Side-chain variants of a minibinder against LasR

The target was LasR, a LuxR family quorum-sensing transcription factor from Pseudomonas.

Target sequence: MHAPLHNHPGMQESASSHLSATSTHPVTLTPKEKQVSHWGNKGKSSWEIAQILACTEATVNFHFANIRRKFNVGSRWLALRKAAEMGLIDE

Starting binder sequence: SPEGETEEEREFARRDRELIARATRAFIEGDEEEAIQTLREYRAFLKDPKDEVLRHEMEALKERLRKAGQPGYEEIAERIDRVLDQVLAESQ

Co-folded model of the target and the binder:
Amino acid sequence: MHAPLHNHPGMQESASSHLSATSTHPVTLTPKEKQVSHWGNKGKSSWEIAQILACTEATVNFHFANIRRKFNVGSRWLALRKAAEMGLIDE
Amino acid sequence: SPEGETEEEREFARRDRELIARATRAFIEGDEEEAIQTLREYRAFLKDPKDEVLRHEMEALKERLRKAGQPGYEEIAERIDRVLDQVLAESQ
């Protein structure tokens, strides 16, 4: 098909980044973190989650920040994906 | 951290609720200077460079007061908007 004729600078075949996916993780989620993750995994915004859980958007964002920190990622989406893959989200 | 609710989680929620309650009271009572001071503190607490959460919370406050049938709602809602605009115009 279409061979990639141009490799962009900075593209690395980084075996080390791939290998990090096999590490054993002591990560646990608090009950509140599980609740926000559950709804985040269903595509709800922080505002919508705040309505569902009867708390403020600030509190929802606080929980997502802690979840991102626990997984050492900058993306909520990636944190939720990791939590789901590790079986940390109820449902 | 333990699997249960952490002290950090509890303290954040307590402070957030306290600031919202102070602002709500100040807006209802017409204490505009206290409302301004409280929103300054809340803005700093939120650490949100775009102030999106602060704006959302003030809209949520107006909606809660409207649904509750708060006497004087329209004047209170205008006060919320005016104070919010003033606080957001200040440099951080």

All structures and binding effects here were computed and would need experimental confirmation.

The first variant carried the binder mutation Ala60→Phe, and the predicted verdict was stronger binding. Both side chains, on helix 3, rested against target Trp47, but the phenyl ring probably covered more of the indole than a methyl group could. This variant replaced the starting binder as the reference, the design on which the next was built and judged.

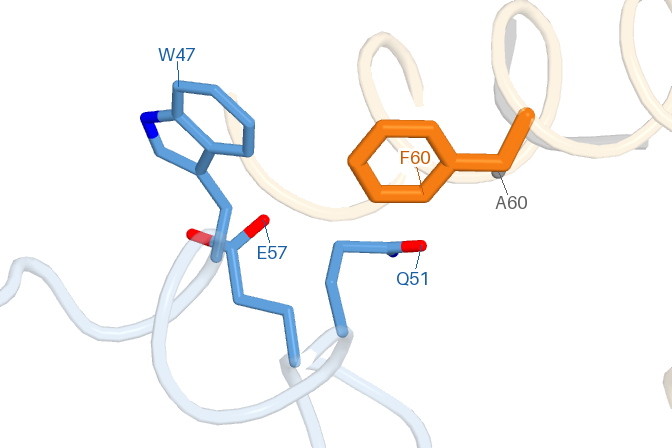
Ala60→Phe near target Trp47, Gln51 and Glu57, with the old side chain gray, the new one orange and target residues blue. Here and below, any dashes link polar atoms that lie close in one sampled model; the text counts only contacts that most of the models share.

When Thr24→Val + Glu57→Ile + Phe60→Leu was introduced, predicted binding weakened sharply. In the reference, binder Glu57 lay against target Thr56 and hydrogen-bonded to the backbone of the target's own Glu57, while binder Phe60 met target Trp47 and binder Thr24 had no lasting contact. The variant could not be placed reliably. An isoleucine side chain cannot make that hydrogen bond, although its share of the loss was not isolated.

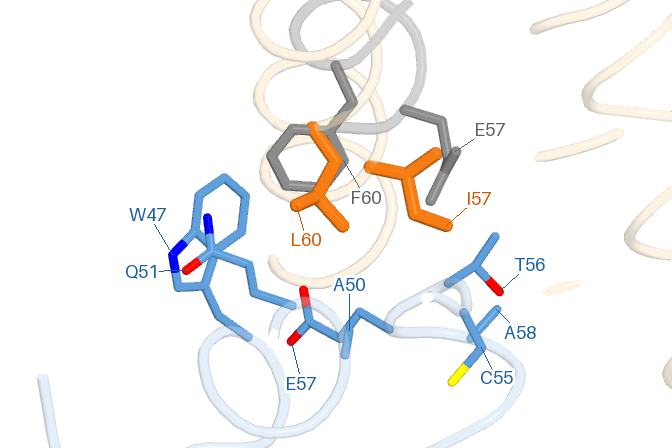
Phe60→Leu and Glu57→Ile, with target Trp47, Thr56, Glu57 and Ala58.

With Glu3→Lys + Ala13→Glu + Leu46→Glu in place, the binder was expected to bind far worse. No dependable complex emerged. On helix 1, Glu3 had lacked a steady partner and Ala13 had only grazed target Thr59, whereas loop residue Leu46 had leaned on target Ala58. Placing a carboxylate at that nonpolar contact was one plausible cost.

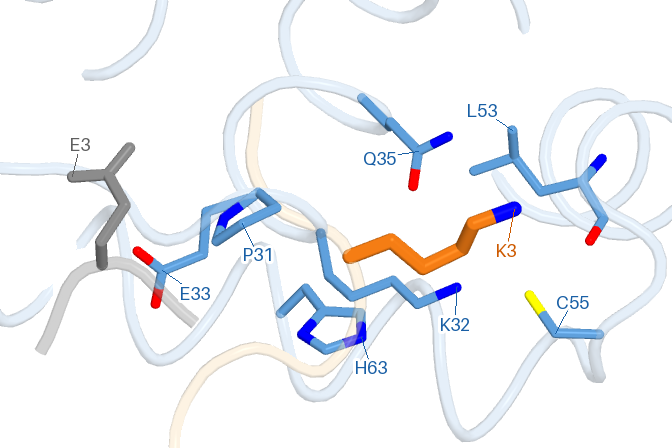
Glu3→Lys, overlaid on the reference pose, with target Pro31, Lys32 and Glu33.

What Phe12→Trp did was greatly reduce modelled binding. Phe12, on helix 1, had nestled against target Ala58, Thr59 and Phe62, and with tryptophan the binder found no well-defined position. The larger double ring may not have fitted this patch.

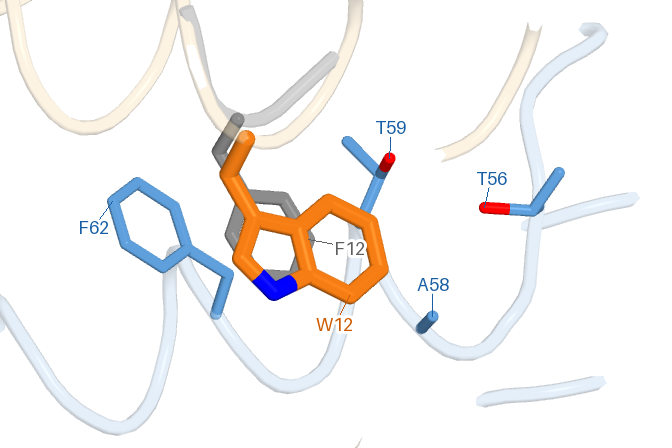
Phe12→Trp, overlaid on the reference pose, with target Thr56, Ala58, Thr59 and Phe62.

For Phe12→Glu, the computed verdict was strongly destabilizing for binding. Again the binding geometry was uncertain. Glutamate removed the ring that had met target Phe62 and offered a charge that was presumably costly to bury.

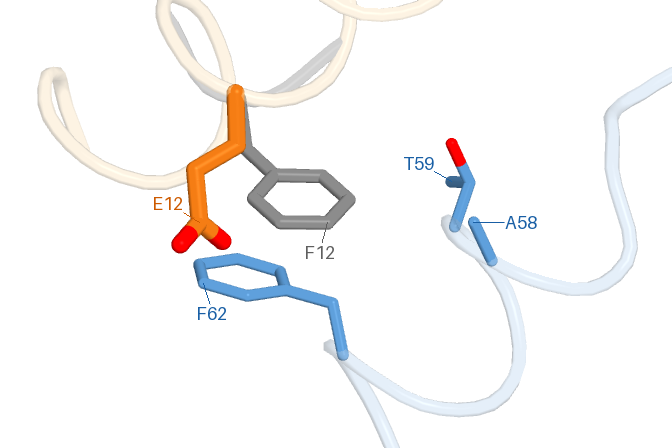
Phe12→Glu, overlaid on the reference pose, with target Ala58, Thr59 and Phe62.

When Asp48→Glu was introduced, predicted binding improved. In this binder loop, aspartate had made no persistent contact, and glutamate, one methylene longer, only brushed target Asn61. So faint a contact did not clearly explain the gain. The variant became the reference, carrying Glu48 alongside Phe60.

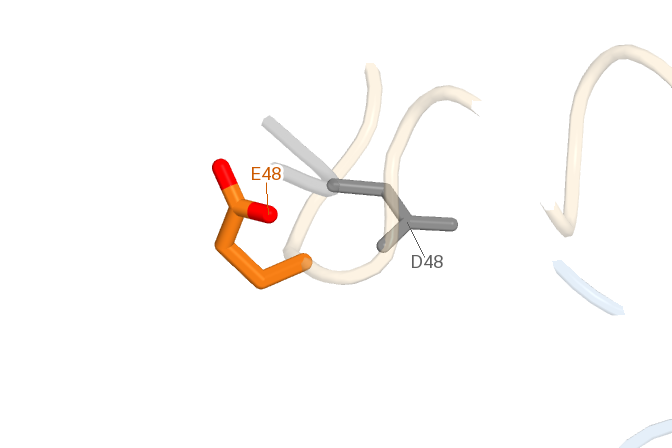
Asp48→Glu, with the old binder overlaid on the new pose and no target residue close enough to draw.

With Glu8→Phe in place, the binder was predicted to bind much more weakly. Glu8, on helix 1, had touched target Phe62 and formed a salt bridge with target Arg69, and the variant had no reliable placement. A phenyl ring might suit an aromatic neighbour, but it apparently could not make up for the charge pair.

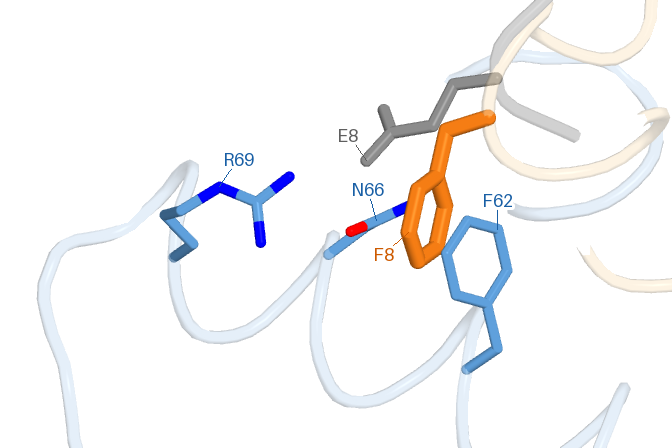
Glu8→Phe, overlaid on the reference pose, with target Phe62, Asn66 and Arg69.

The effect of Gly4→Asp + Val53→Lys + Phe60→Asp was to cut computed binding severely. Binder Gly4 had skimmed target Pro31, while Val53 and Phe60 on helix 3 had contacted target Glu57 and Trp47, respectively. No trustworthy complex remained. Charging two nonpolar contact residues may have been responsible, but the three effects could not be separated.

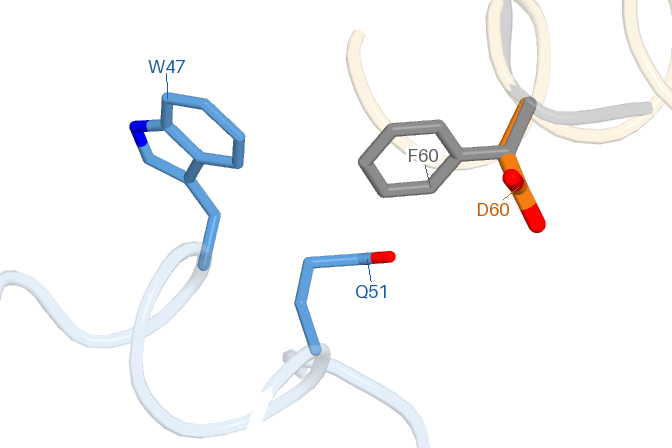
Phe60→Asp, overlaid on the reference pose, with target Trp47 and Gln51.

The variant Val53→Thr was predicted to be stabilizing for binding. Threonine kept valine's contact with target Glu57, added one with target Ala58 and hydrogen-bonded to target Asn61. It probably helped by supplying a hydroxyl within the same branched shape. Elsewhere, binder Lys47 gained contacts with target Asn61 and Ala65, while binder Asp16 lost its packing against target Thr56 and its hydrogen bond to target Thr59. Thr53 was carried forward.

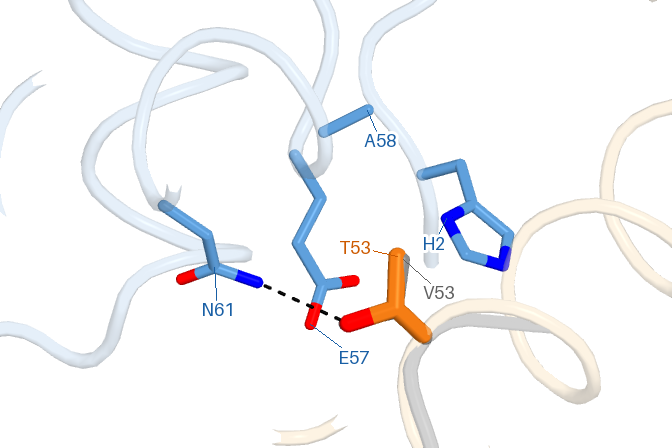
Val53→Thr, with the old binder overlaid on the new pose, near target Glu57, Ala58 and Asn61.

When Thr6→Val + Lys47→Pro + Phe60→Ala was introduced, modelled binding improved. Binder position 6 still only grazed target Thr30, and loop residue 47 kept target Asn61 and Phe62 but let go of Ala65. Binder Phe60 had by now lost steady contact, and alanine made none either. The binder shifted, so that its Glu8 eased away from target Phe62 and its Glu5 reached target Thr30 and formed a salt bridge with Lys70, albeit near the like-charged Glu33. Proline may have stiffened the loop, but no single mutation could be credited. All three entered the reference.

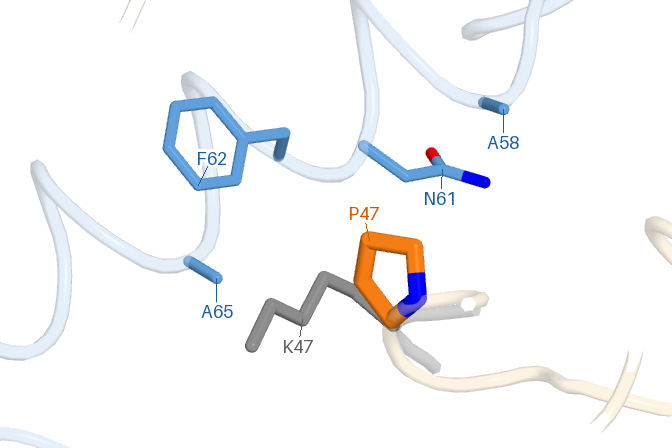
Lys47→Pro, with target Ala58, Asn61, Phe62 and Ala65.

With Glu8→Trp + Glu9→His + Glu57→Phe in place, the binder was expected to bind far less well. Glu9, on helix 1, had hydrogen-bonded to target Thr30 and lain against Lys32, Phe62 and His63, while binder Glu57 had bonded to the backbone of target Glu57 and Ala58. In the displaced variant, His9 met target Trp77, Phe57 met target Arg81, and Trp8 had no steady partner. The two hydrogen-bonding glutamates had probably helped to hold the binder in register.

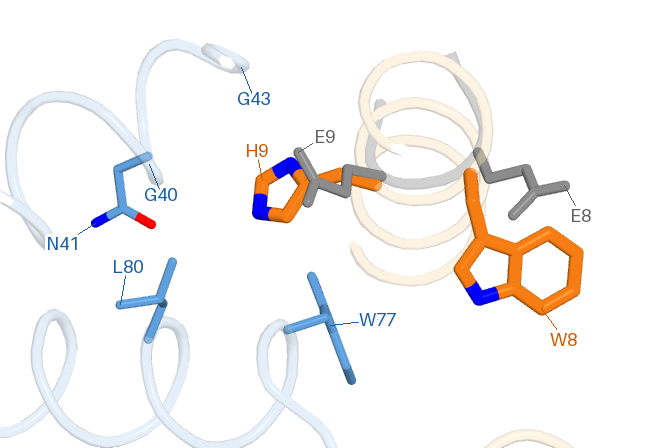
Glu9→His and Glu8→Trp, with the old binder overlaid on the new pose, near target Asn41, Trp77 and Leu80.

What Ala13→Thr did was lower predicted binding steeply. Either residue made only glancing contact with target Thr59, but binder Glu9, one helical turn away, lost its hydrogen bond and packing with target Thr30. The branched side chain may have disturbed the seating of helix 1.

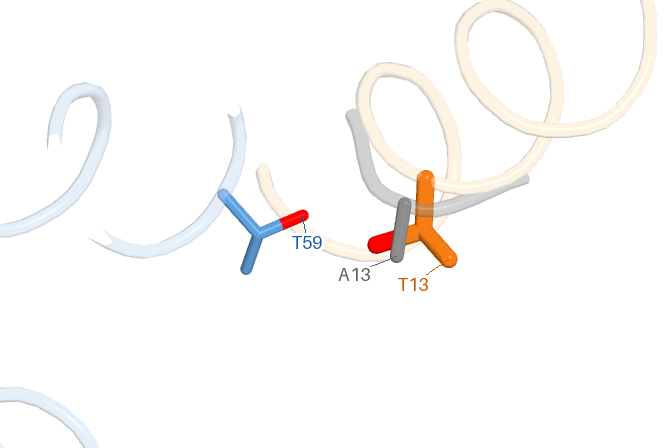
Ala13→Thr beside target Thr59.

For Ala13→His + Glu48→Ser + Thr53→Leu, the computed verdict was much weaker binding. Binder positions 13 and 48 stayed marginal. Leu53 touched target Glu57, Ala58 and Asn61 but lacked threonine's hydrogen bond. Binder Pro47 traded target Phe62 for Ala58, binder Glu9 left target Lys32, and binder Glu57 lost its bond to the backbone of target Glu57. The added packing apparently did not offset these losses, whichever mutation caused them.

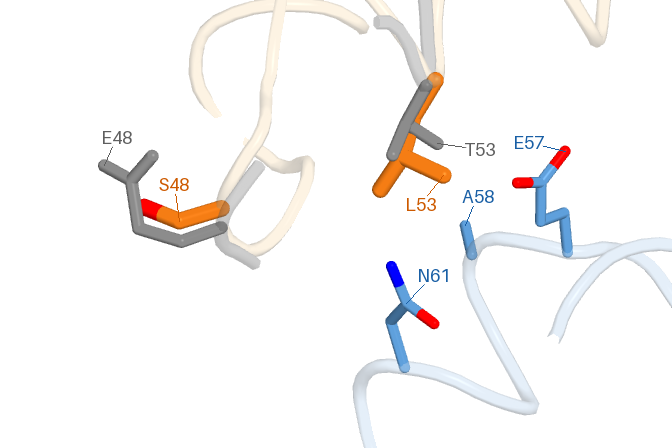
Thr53→Leu and Glu48→Ser, with target Glu57, Ala58 and Asn61.

When Val6→Glu + Lys50→Gly + His56→Lys was introduced, predicted binding fell greatly. The contacts did not explain this: binder Glu6 now lay against target Thr30 and Pro31, and binder Lys56 replaced histidine's hydrogen bond to target Glu57 with a salt bridge. Binder position 50 had no steady contact either way, although glycine there may have loosened helix 3.

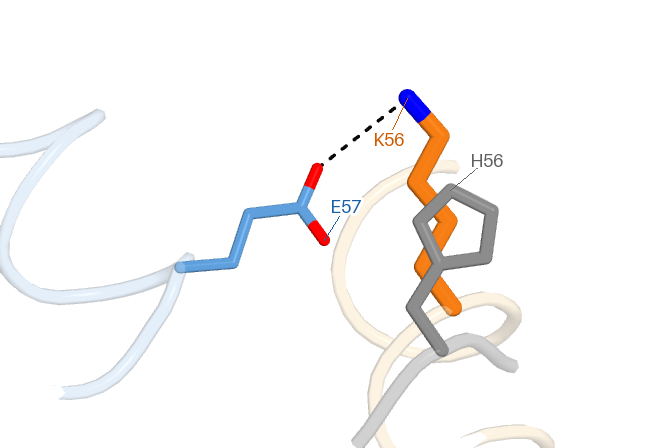
His56→Lys beside target Glu57.

With Phe12→Met in place, the binder was modelled as binding far worse. Methionine kept target Phe62 but not Ala58 or Thr59, the binder moved, and its Glu9 lost contact with target Lys32 and Phe62. Together with the tryptophan and glutamate variants, this suggested that the site needed the size and flat shape of a phenyl ring as well as its hydrophobicity.

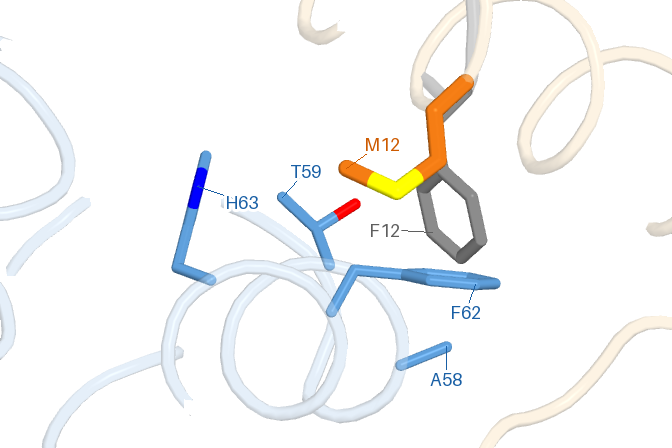
Phe12→Met, with target Ala58, Thr59, Phe62 and His63.

The effect of Glu48→Arg was to leave predicted binding essentially as it was. Glutamate had brushed target Asn61, whereas arginine approached the like-charged target Arg68. Since both long side chains served and aspartate had done worse than glutamate, length may have mattered more than charge. The reference kept Glu48.

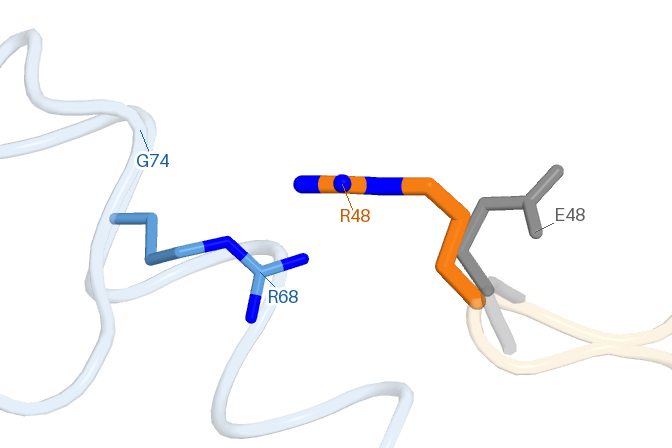
Glu48→Arg, with target Arg68 and Gly74.

The best design overall carried Thr6→Val + Lys47→Pro + Asp48→Glu + Val53→Thr, with position 60 back at alanine. Its interface was modelled with confidence, and it was predicted to bind far better than the starting binder.

Final binder sequence: SPEGEVEEEREFARRDRELIARATRAFIEGDEEEAIQTLREYRAFLPEPKDETLRHEMEALKERLRKAGQPGYEEIAERIDRVLDQVLAESQ

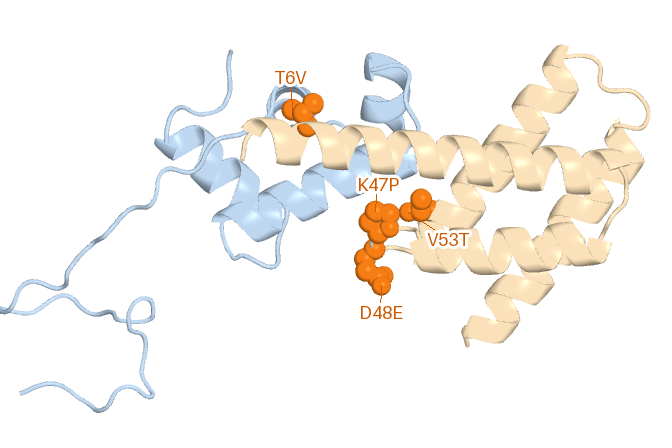
The whole final complex, with the target pale blue, the binder pale orange and side chains that differ from the start as orange spheres.

On binder helix 1, the predictions favored Phe12 against target Ala58, Thr59 and Phe62, with a small alanine at position 13. Acidic binder residues flanked this patch, with Glu9 hydrogen-bonding to target Thr30, Glu5 pairing with target Lys70 and Asp16 bonding to target Thr56. In the binder loop, nonpolar Leu46 and Pro47 covered target Ala58, Asn61 and Phe62. Helix 3 was best served by hydrogen-bonding side chains: Thr53 to target Asn61, His56 to target Glu57, and Glu57 to the backbone of target Glu57 and Ala58. A large residue at binder position 60 helped early but was later dispensable.

The predictions argued against replacing binder Phe12, enlarging Ala13 or putting an aromatic ring at position 8. Less certainly, because these mutations came in groups, they also disfavored charges at binder positions 46 and 53, glycine within helix 3, and the exchange of hydrogen-bonding side chains for hydrophobic bulk.